Engineer: The target is a bacterial HTH hxlR-type domain-containing protein: MAVSVAEAEWRPDGETMCPYRLVLEHVTSRWGVLVLINLLDHPHRFSELRRAISEVRPVSEKMLTQTLQTLERDGMVHRDAKPVIPPRVDYSLTDLGREAAEQVRGLAEWTRVRMGEVREAREAYDAAKGQR

The starting design is a 70-residue minibinder: SYSITVRELKRYMKGVPGEMVDDMVRAMKNAGVDVEPNPEDPDAAIITFKSEADMKRRALDAFVLALAAQ

A model of the two together, with the target as the first chain:
């Protein structure tokens, strides 16, 4: 029985991939962030989520599906497939996913609030090196 | 309700490039926030939120989305 791509990406022994780095990459990736932040307000159907994300950056159905599967596997996203006709699938954040989204939101806010200090430091550094 | 202009939002987002704030407004409009355009002065467009707290939360989320979309 073939080992799935998802199983190959996550190894308990850690010798093939760093599990902490992998999860960090998932929640800080462009598509990971776009999914997490859009789901903070309310659950979305797939087409609704794709439309919301695509208004700021076009996303393919394949890319969005892969992102949602990755975050579901990480325990960040809950997929609720309703047993109805026509089929309806809603995506929502788990408690863990909400916590991850809050961390990403906090880091982004930090950059906004502190950019003045960062700019001053960069200017001072550049001025000192230009005088040498 | 709590209404501000795009110009007032740009002041609140001090240091963020105006073009990025424009992207934030588009993101908020796509999320269902009421935006009343002003064809004579785009910065005079009016954005209506449920409260000042709602404005701050939505502006932060829109900033994160705009940043990720880069």
């Amino acid at each position: 029985m073939a080992v799935s791509v998802a199983e190959a990406e996550w190894r308990p022994d850690g010798e093939t991939m760093c599990p902490y780095r992998l999860v960090l990459e998932h929640v800080t990736s462009r598509w990971g962030v776009l999914v997490l932040i859009n789901l903070l307000d309310h659950p979305h159907r797939f087409s609704e989520l794709r439309r919301a994300i695509s208004e700021v950056r076009p996303v393919s159905e394949k890319m969005l599906t892969q992102t949602l599967q990755t975050l579901e596997r990480d325990g960040m996203v809950h997929r609720d497939a309703k047993p109805v006709i026509p089929p309806r699938v809603d995506y929502s954040l788990t408690d863990l996913g909400r916590e991850a989204a809050e961390q990403v939101r906090g880091l982004a806010e930090w950059t906004r609030v502190r950019m003045g200090e960062v700019r001053e430091a960069r200017e001072a550094y550049d001025a000192a090196k230009g005088q040498r | 309700s709590y209404s501000i202009t795009v110009r007032e939002l740009k002041r609140y987002m001090k240091g963020v490039p105006g073009e990025m704030v424009d992207d934030m407004v588009r993101a908020m409009k796509n999320a269902g926030v009421d935006v009343e355009p002003n064809p004579e002065d785009p910065d005079a467009a009016i954005i209506t939120f449920k409260s000042e707290a709602d404005m701050k939360r939505r502006a932060l989320d829109a900033f994160v989305l705009a940043l990720a979309a880069q």

Where do they meet?

Analyst: The structures and binding effects here are all computed, not measured. The binder's third helix lies against a mostly helical site, where target Val33, Leu34, Ile37, Val56 and Ala108 offer nonpolar surface. Around them are charged target residues, including Arg30, Asp41, Glu55, Arg57, Arg105 and Arg112. The binder's second helix and a loop also reach the site.

Engineer: Each design is built on and compared with the best so far, the reference. What does V64W do to the starting design?

Analyst: Binder Val64, in the third helix, rests against target Ile37, Arg105 and Ala108. With tryptophan, predicted affinity falls sharply. No reliable bound arrangement emerges, probably because the large ring cannot fit the space valine occupies.

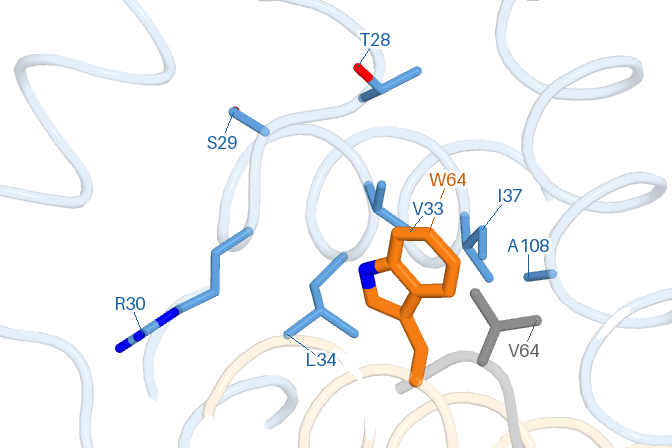
V64W near target Val33, Leu34, Ile37 and Ala108, with the old side chain gray, the new one orange and target residues blue. Here and below, any dashes link polar atoms that lie close in one sampled model; the text counts only contacts that most of the models share.

Engineer: What about L65I, next door?

Analyst: Binder Leu65 touches target Leu34 and Ile37. This design is predicted to bind better and becomes the reference. Isoleucine keeps those contacts and adds target Val56, suggesting that its branching suits this nonpolar patch.

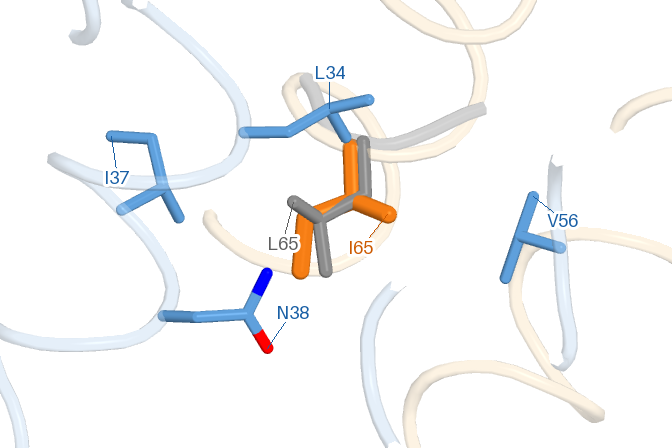
L65I beside target Leu34, Ile37, Asn38 and Val56.

Engineer: And F63R, on the same helix?

Analyst: Binder Phe63 lies against target Ala108 and Arg112. The predicted effect is strongly negative, and the binder's placement becomes uncertain. Arginine likely sacrifices the ring's packing while bringing positive charge close to target Arg112.

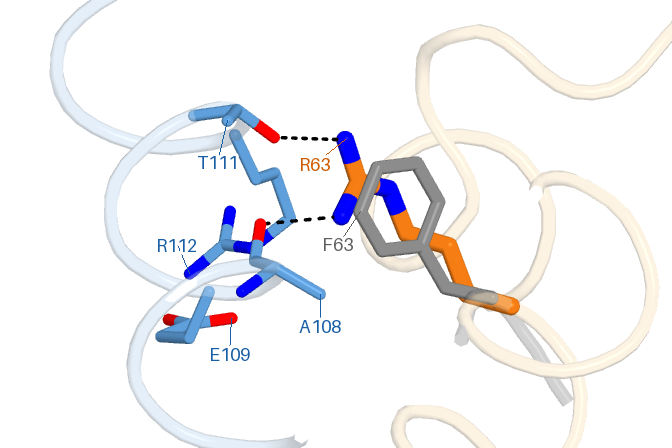
F63R with target Ala108, Glu109, Thr111 and Arg112.

Engineer: How does V16E/L60R fare?

Analyst: Binder Val16, in a loop, grazes target Arg112, while Leu60 on the third helix contacts target Arg105 and Glu109. The design is expected to be a much weaker binder. Glu16 lies against target Arg112, Arg60 sits by the like-charged target Arg105, and binder Gly15 loses its backbone hydrogen bond to target Arg119. Repulsion or a disturbed loop could be responsible.

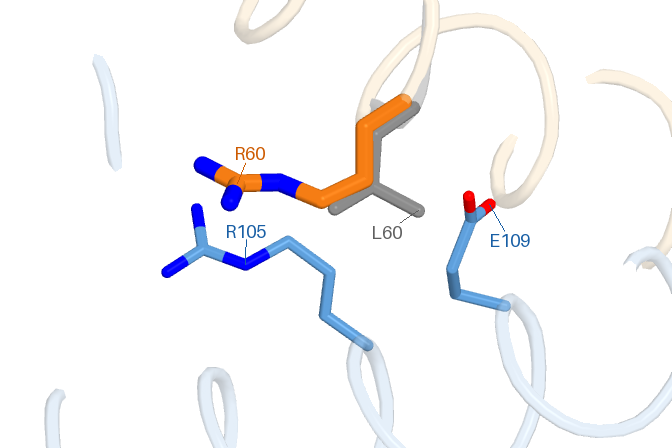
L60R beside target Arg105 and Glu109.

Engineer: What happens with V16W/F63R?

Analyst: Binder Val16 and Phe63 both border target Arg112, and the phenylalanine also covers target Ala108. Predicted affinity falls steeply, with no dependable model of the complex. F63R does that alone, so this says little about Trp16 except that it offers no rescue.

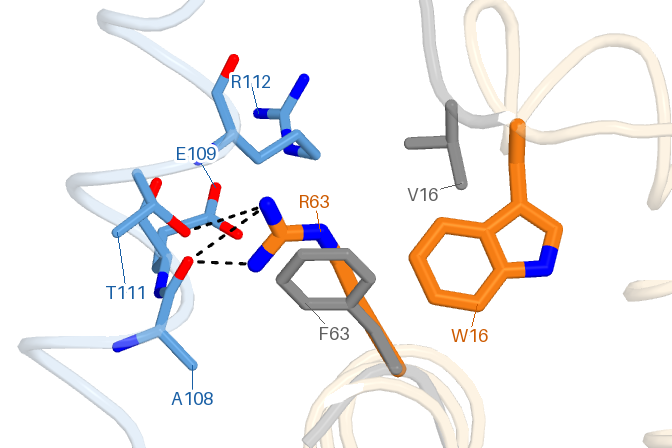
V16W/F63R near target Ala108, Glu109, Thr111 and Arg112.

Engineer: What does I65H do?

Analyst: Binder Ile65 sits among target Leu34, Ile37 and Val56. The histidine design is predicted to bind far worse and cannot be placed with confidence. A polar ring is probably a poor match for a patch that accepts leucine and prefers isoleucine.

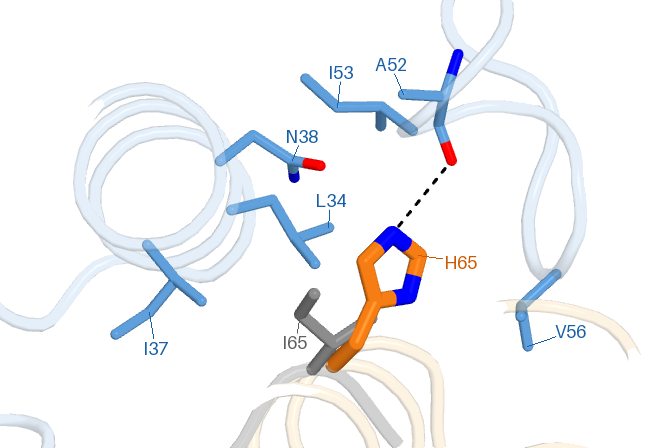
I65H among target Leu34, Ile37, Ile53 and Val56.

Engineer: And N30G, in the second helix?

Analyst: Binder Asn30 leans on target Glu55. Predicted affinity rises greatly, and the reference now carries N30G/L65I. Gly30 only brushes target Ala52 and Glu55, but binder Arg26 now contacts that glutamate and binder Lys29 forms a salt bridge with it. Removing the side chain may let these neighbours approach.

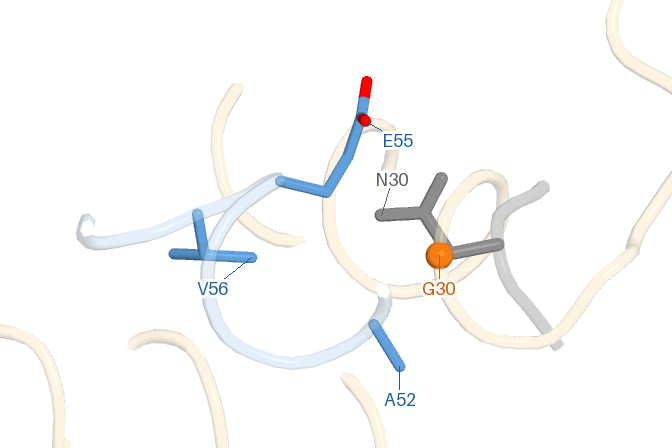
N30G opposite target Ala52, Glu55 and Val56.

Engineer: What about L67V/A68Q, in the third helix?

Analyst: Binder Leu67 touches target Ala108. Binder Ala68 contacts target Val33 and Leu34, and its backbone hydrogen-bonds to target Arg30. The predicted effect is large and negative. Gln68 keeps alanine's contacts, but Val67 has no consistent partner. Binder Arg26 and Lys29 lose their interactions with target Glu55, as does binder Val64 with target Arg105. The binder may shift, through either edit or both.

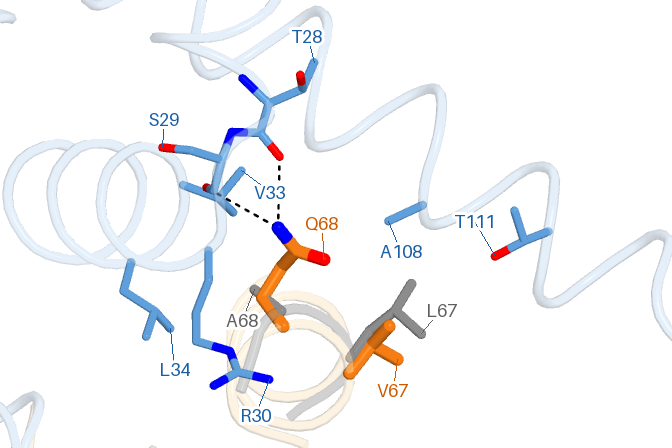
L67V/A68Q with target Arg30, Val33, Leu34 and Ala108.

Engineer: How does G15A/R57W compare?

Analyst: The backbone of binder Gly15, in the loop, hydrogen-bonds to target Arg119, and binder Arg57, in the third helix, forms a salt bridge with target Asp41. This design is predicted to bind much worse. Ala15 merely grazes target Arg119, and Trp57 hardly reaches target Arg105. Either lost polar interaction could contribute.

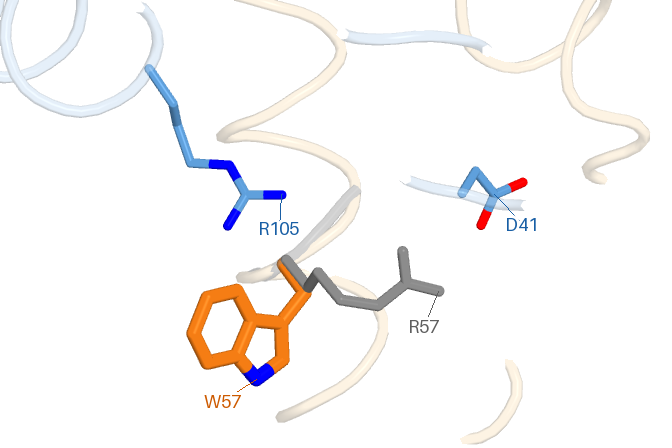
R57W near target Asp41 and Arg105.

Engineer: And G15Q alone?

Analyst: Binder Gly15 again starts with its backbone bond to target Arg119. Predicted affinity is essentially unchanged, so the reference stays. Gln15 also hydrogen-bonds to that arginine, perhaps an even exchange, although the salt bridge from binder Lys29 to target Glu55 disappears.

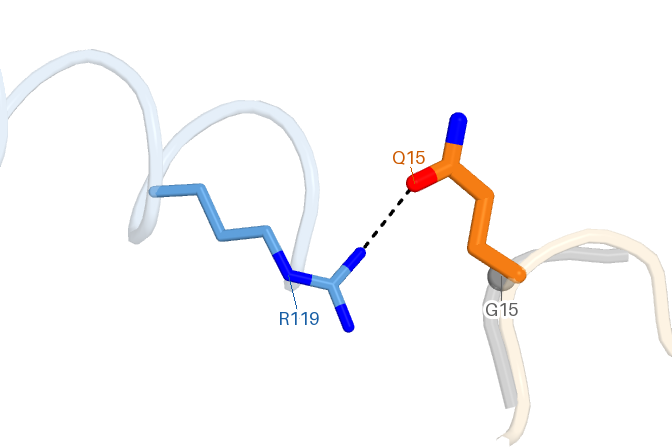
G15Q beside target Arg119.

Engineer: What does Q70F do at the binder's tip?

Analyst: Gln70 hydrogen-bonds through its backbone to target Arg30. The design is expected to be a weaker binder. Phe70 loses that bond and only skims target Arg30 and Arg57, while binder Ile65 parts from target Val56. The ring seems to find no packing to compensate.

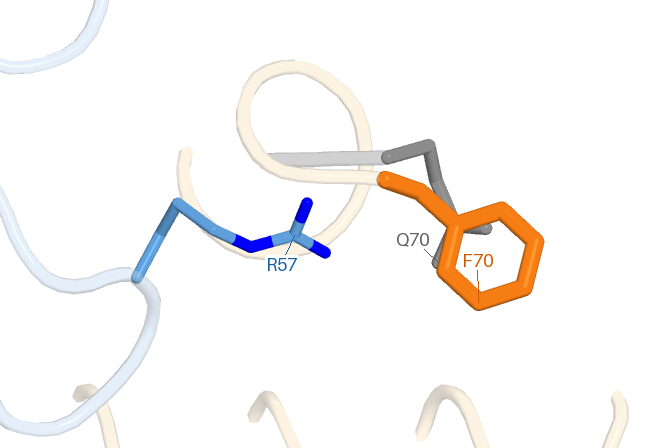
Q70F near target Arg57.

Engineer: What about K29Y?

Analyst: Binder Lys29, in the second helix, makes the salt bridge to target Glu55. The predicted effect is neutral, and the edit is not kept. Tyrosine rests against the glutamate, while binder Arg26 loses contact with it. That bridge appears dispensable, so it is unlikely to explain the whole gain from N30G.

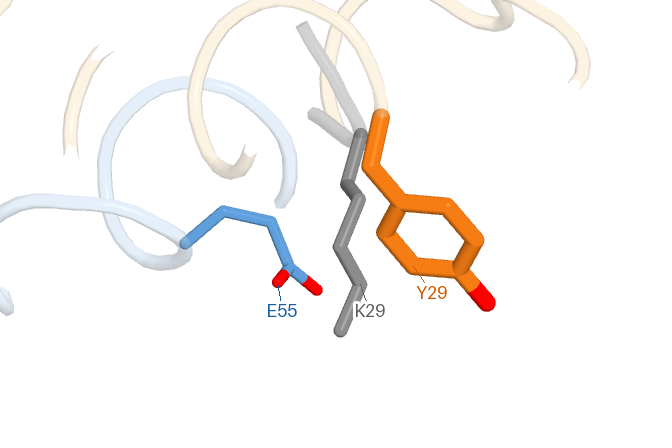
K29Y beside target Glu55.

Engineer: How does L60M/D61G fare?

Analyst: Binder Leu60 contacts target Arg105 and Glu109. Its neighbour Asp61 touches target Ile37 and forms a salt bridge with target Arg105. Predicted affinity falls a long way. Met60 preserves leucine's contacts, whereas Gly61 loses the bridge and most of its packing. Binder Lys29 also loses its bridge to target Glu55. Glycine, which can also loosen a helix, is the likelier cause, though the edits are not separated.

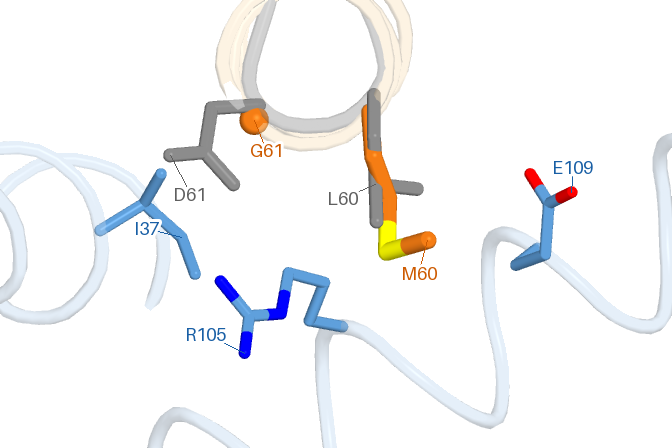
L60M/D61G with target Ile37, Arg105 and Glu109.

Engineer: And L60R/A68F?

Analyst: Binder Leu60 lies against target Arg105 and Glu109, and binder Ala68 against target Val33 and Leu34, with its backbone bonded to target Arg30. This design is expected to be a stronger binder, and both edits join the reference. Phe68 gives up that bond and the leucine contact but spans target Thr28, Val33 and Val104, while binder Arg26 gains target Val56. Arg60 touches the like-charged target Arg105, as in V16E/L60R. The ring's added packing plausibly drives the gain, but neither edit appears alone.

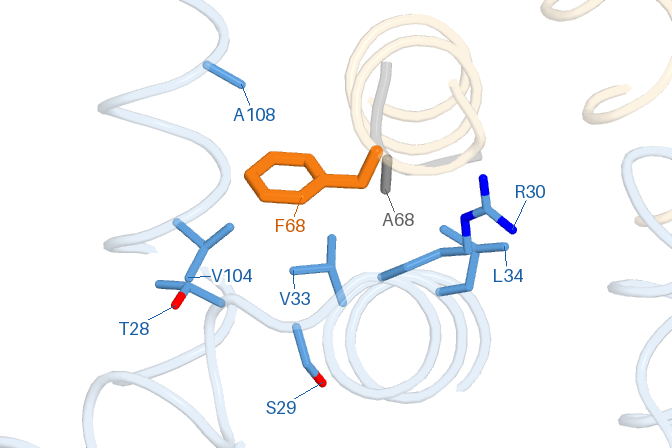
A68F among target Thr28, Val33, Leu34 and Val104.

Engineer: What happens with D61S/Q70W?

Analyst: Binder Asp61 touches target Ile37 and pairs with target Arg105, while binder Gln70 has its backbone bond to target Arg30. The predicted effect is strongly negative. Trp70 keeps that bond, but Ser61 offers target Arg105 only a hydrogen bond. Binder Phe68 leaves target Thr28 and bonds to target Arg30, and binder Met13 meets target Arg112. Losing the charge pair may outweigh those new contacts, though tryptophan could also contribute.

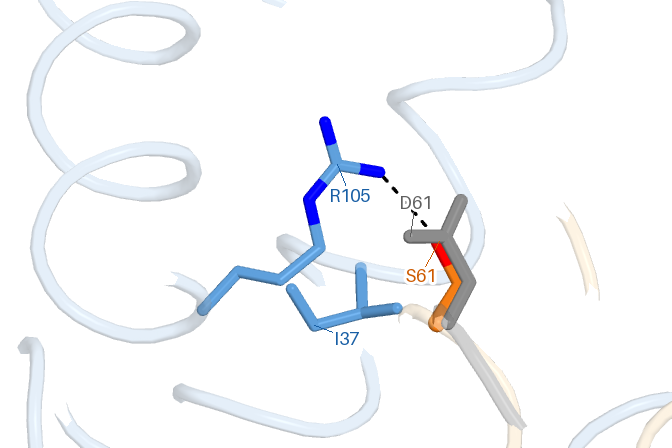
D61S beside target Ile37 and Arg105.

Engineer: What about reversing the charge with D61K?

Analyst: Binder Asp61 sits on target Ile37, bridged to target Arg105. With lysine, the design is predicted to bind far worse. Lys61 bridges to target Asp41 instead, and binder Arg60 moves from target Arg105 to Glu109. Binder Ile65 and Phe68 lose target Val56 and Thr28, respectively. Switching charge partners seems to pull the helix away from its preferred packing.

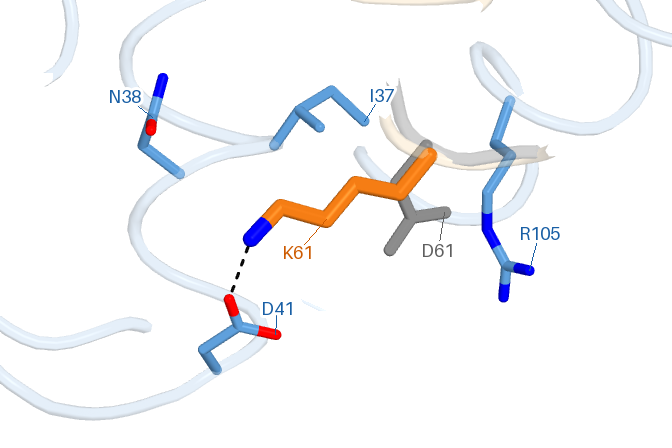
D61K with target Ile37, Asn38, Asp41 and Arg105.

Engineer: How does D23L/F63Y compare?

Analyst: Binder Asp23, in the second helix, touches target Val56 and forms a salt bridge with target Arg57. Binder Phe63 covers target Ala108 and Arg112. Predicted affinity holds about level, leaving the reference in place. Leu23 keeps the packing without the bridge. Tyr63 retains the ring's contacts and hydrogen-bonds to target Thr111 and the backbone of target Arg112. Contacts also shift along the third helix, so gains and losses may cancel.

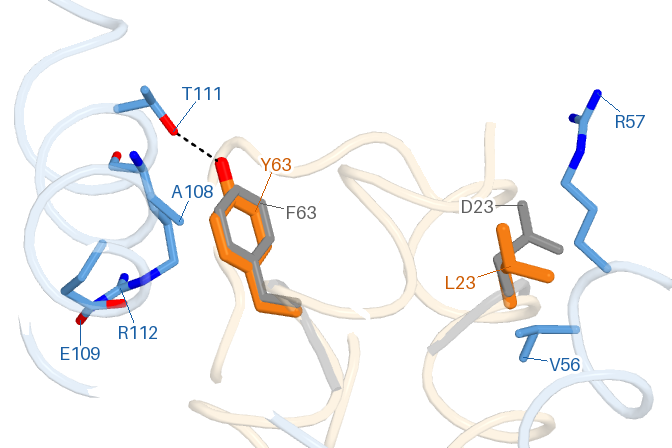
D23L/F63Y with target Val56, Arg57, Ala108, Thr111 and Arg112.

Engineer: And D61E, which keeps the charge?

Analyst: Binder Asp61 has target Ile37 and Arg105 as its partners. Predicted affinity falls. Glutamate maintains the packing and the salt bridge but comes close to the negatively charged target Asp41, so its extra length probably adds repulsion.

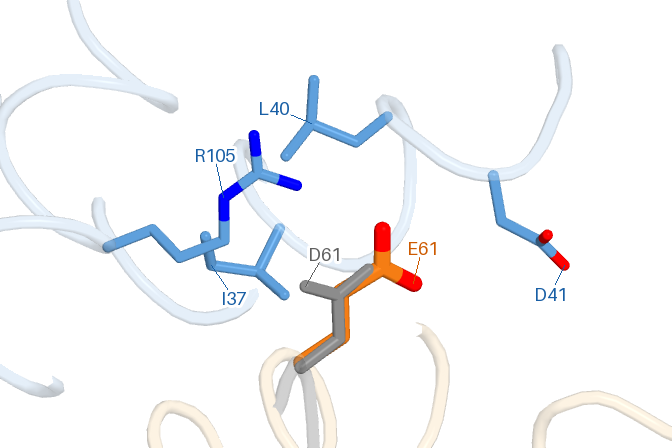
D61E near target Ile37, Leu40, Asp41 and Arg105.

Engineer: What does G30R/D61K do?

Analyst: Binder Gly30 lightly touches target Ala52 and Glu55, and binder Asp61 meets target Ile37 and Arg105. The design is expected to be a far weaker binder. The new binder Arg30 contacts target Ala52, Glu55 and the like-charged Arg51, while binder Arg26 and Lys29 lose their packing against target Glu55. Lys61 again pairs with target Asp41. D61K alone has a large predicted cost, so the arginine's share is unclear.

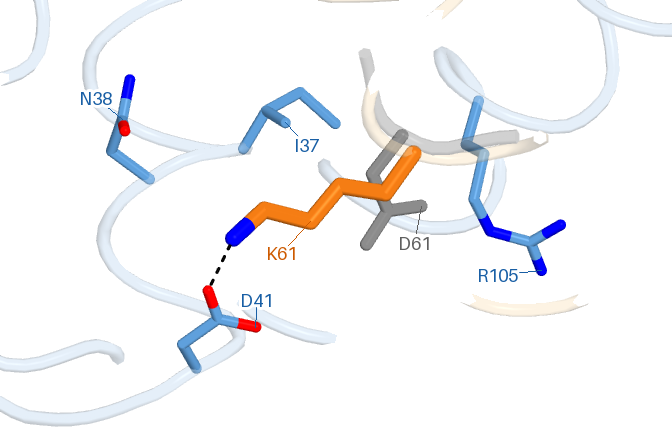
D61K beside target Ile37, Asp41 and Arg105.

Engineer: Which design comes out best overall?

Analyst: The one carrying N30G/L60R/L65I/A68F: SYSITVRELKRYMKGVPGEMVDDMVRAMKGAGVDVEPNPEDPDAAIITFKSEADMKRRARDAFVIALFAQ

It is predicted to bind far better than the start, and its interface is modelled with confidence.

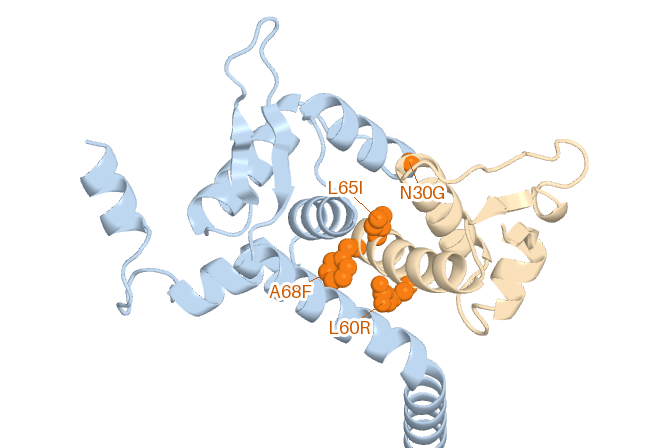
The whole final complex, with the target pale blue, the binder pale orange and the side chains changed by N30G/L60R/L65I/A68F as orange spheres.

Engineer: So what does this target want from a binder?

Analyst: The predictions favor a third helix with closely fitted nonpolar side chains. That means compact Val64 against target Ile37 and Ala108, Ile65 against target Leu34, Ile37 and Val56, and an aromatic ring at binder position 63 beside target Arg112. Binder Phe68, reaching target Thr28 and Val104, also looks favorable, though it is seen only alongside L60R.

Around that core, they favor a short acidic side chain at binder position 61, where aspartate pairs with target Arg105, and glycine at binder position 30, facing target Glu55. The hydrogen bonds to target Arg30 and Arg119 and the bridge from binder Arg57 to target Asp41 seem worth preserving, on less direct evidence. Binder positions 15 and 29 tolerate glutamine and tyrosine, respectively.

On the binder, the predictions argue against a bulky ring at 64, a polar ring at 65, arginine at 63, phenylalanine at 70, and lengthening the acid or reversing its charge at 61.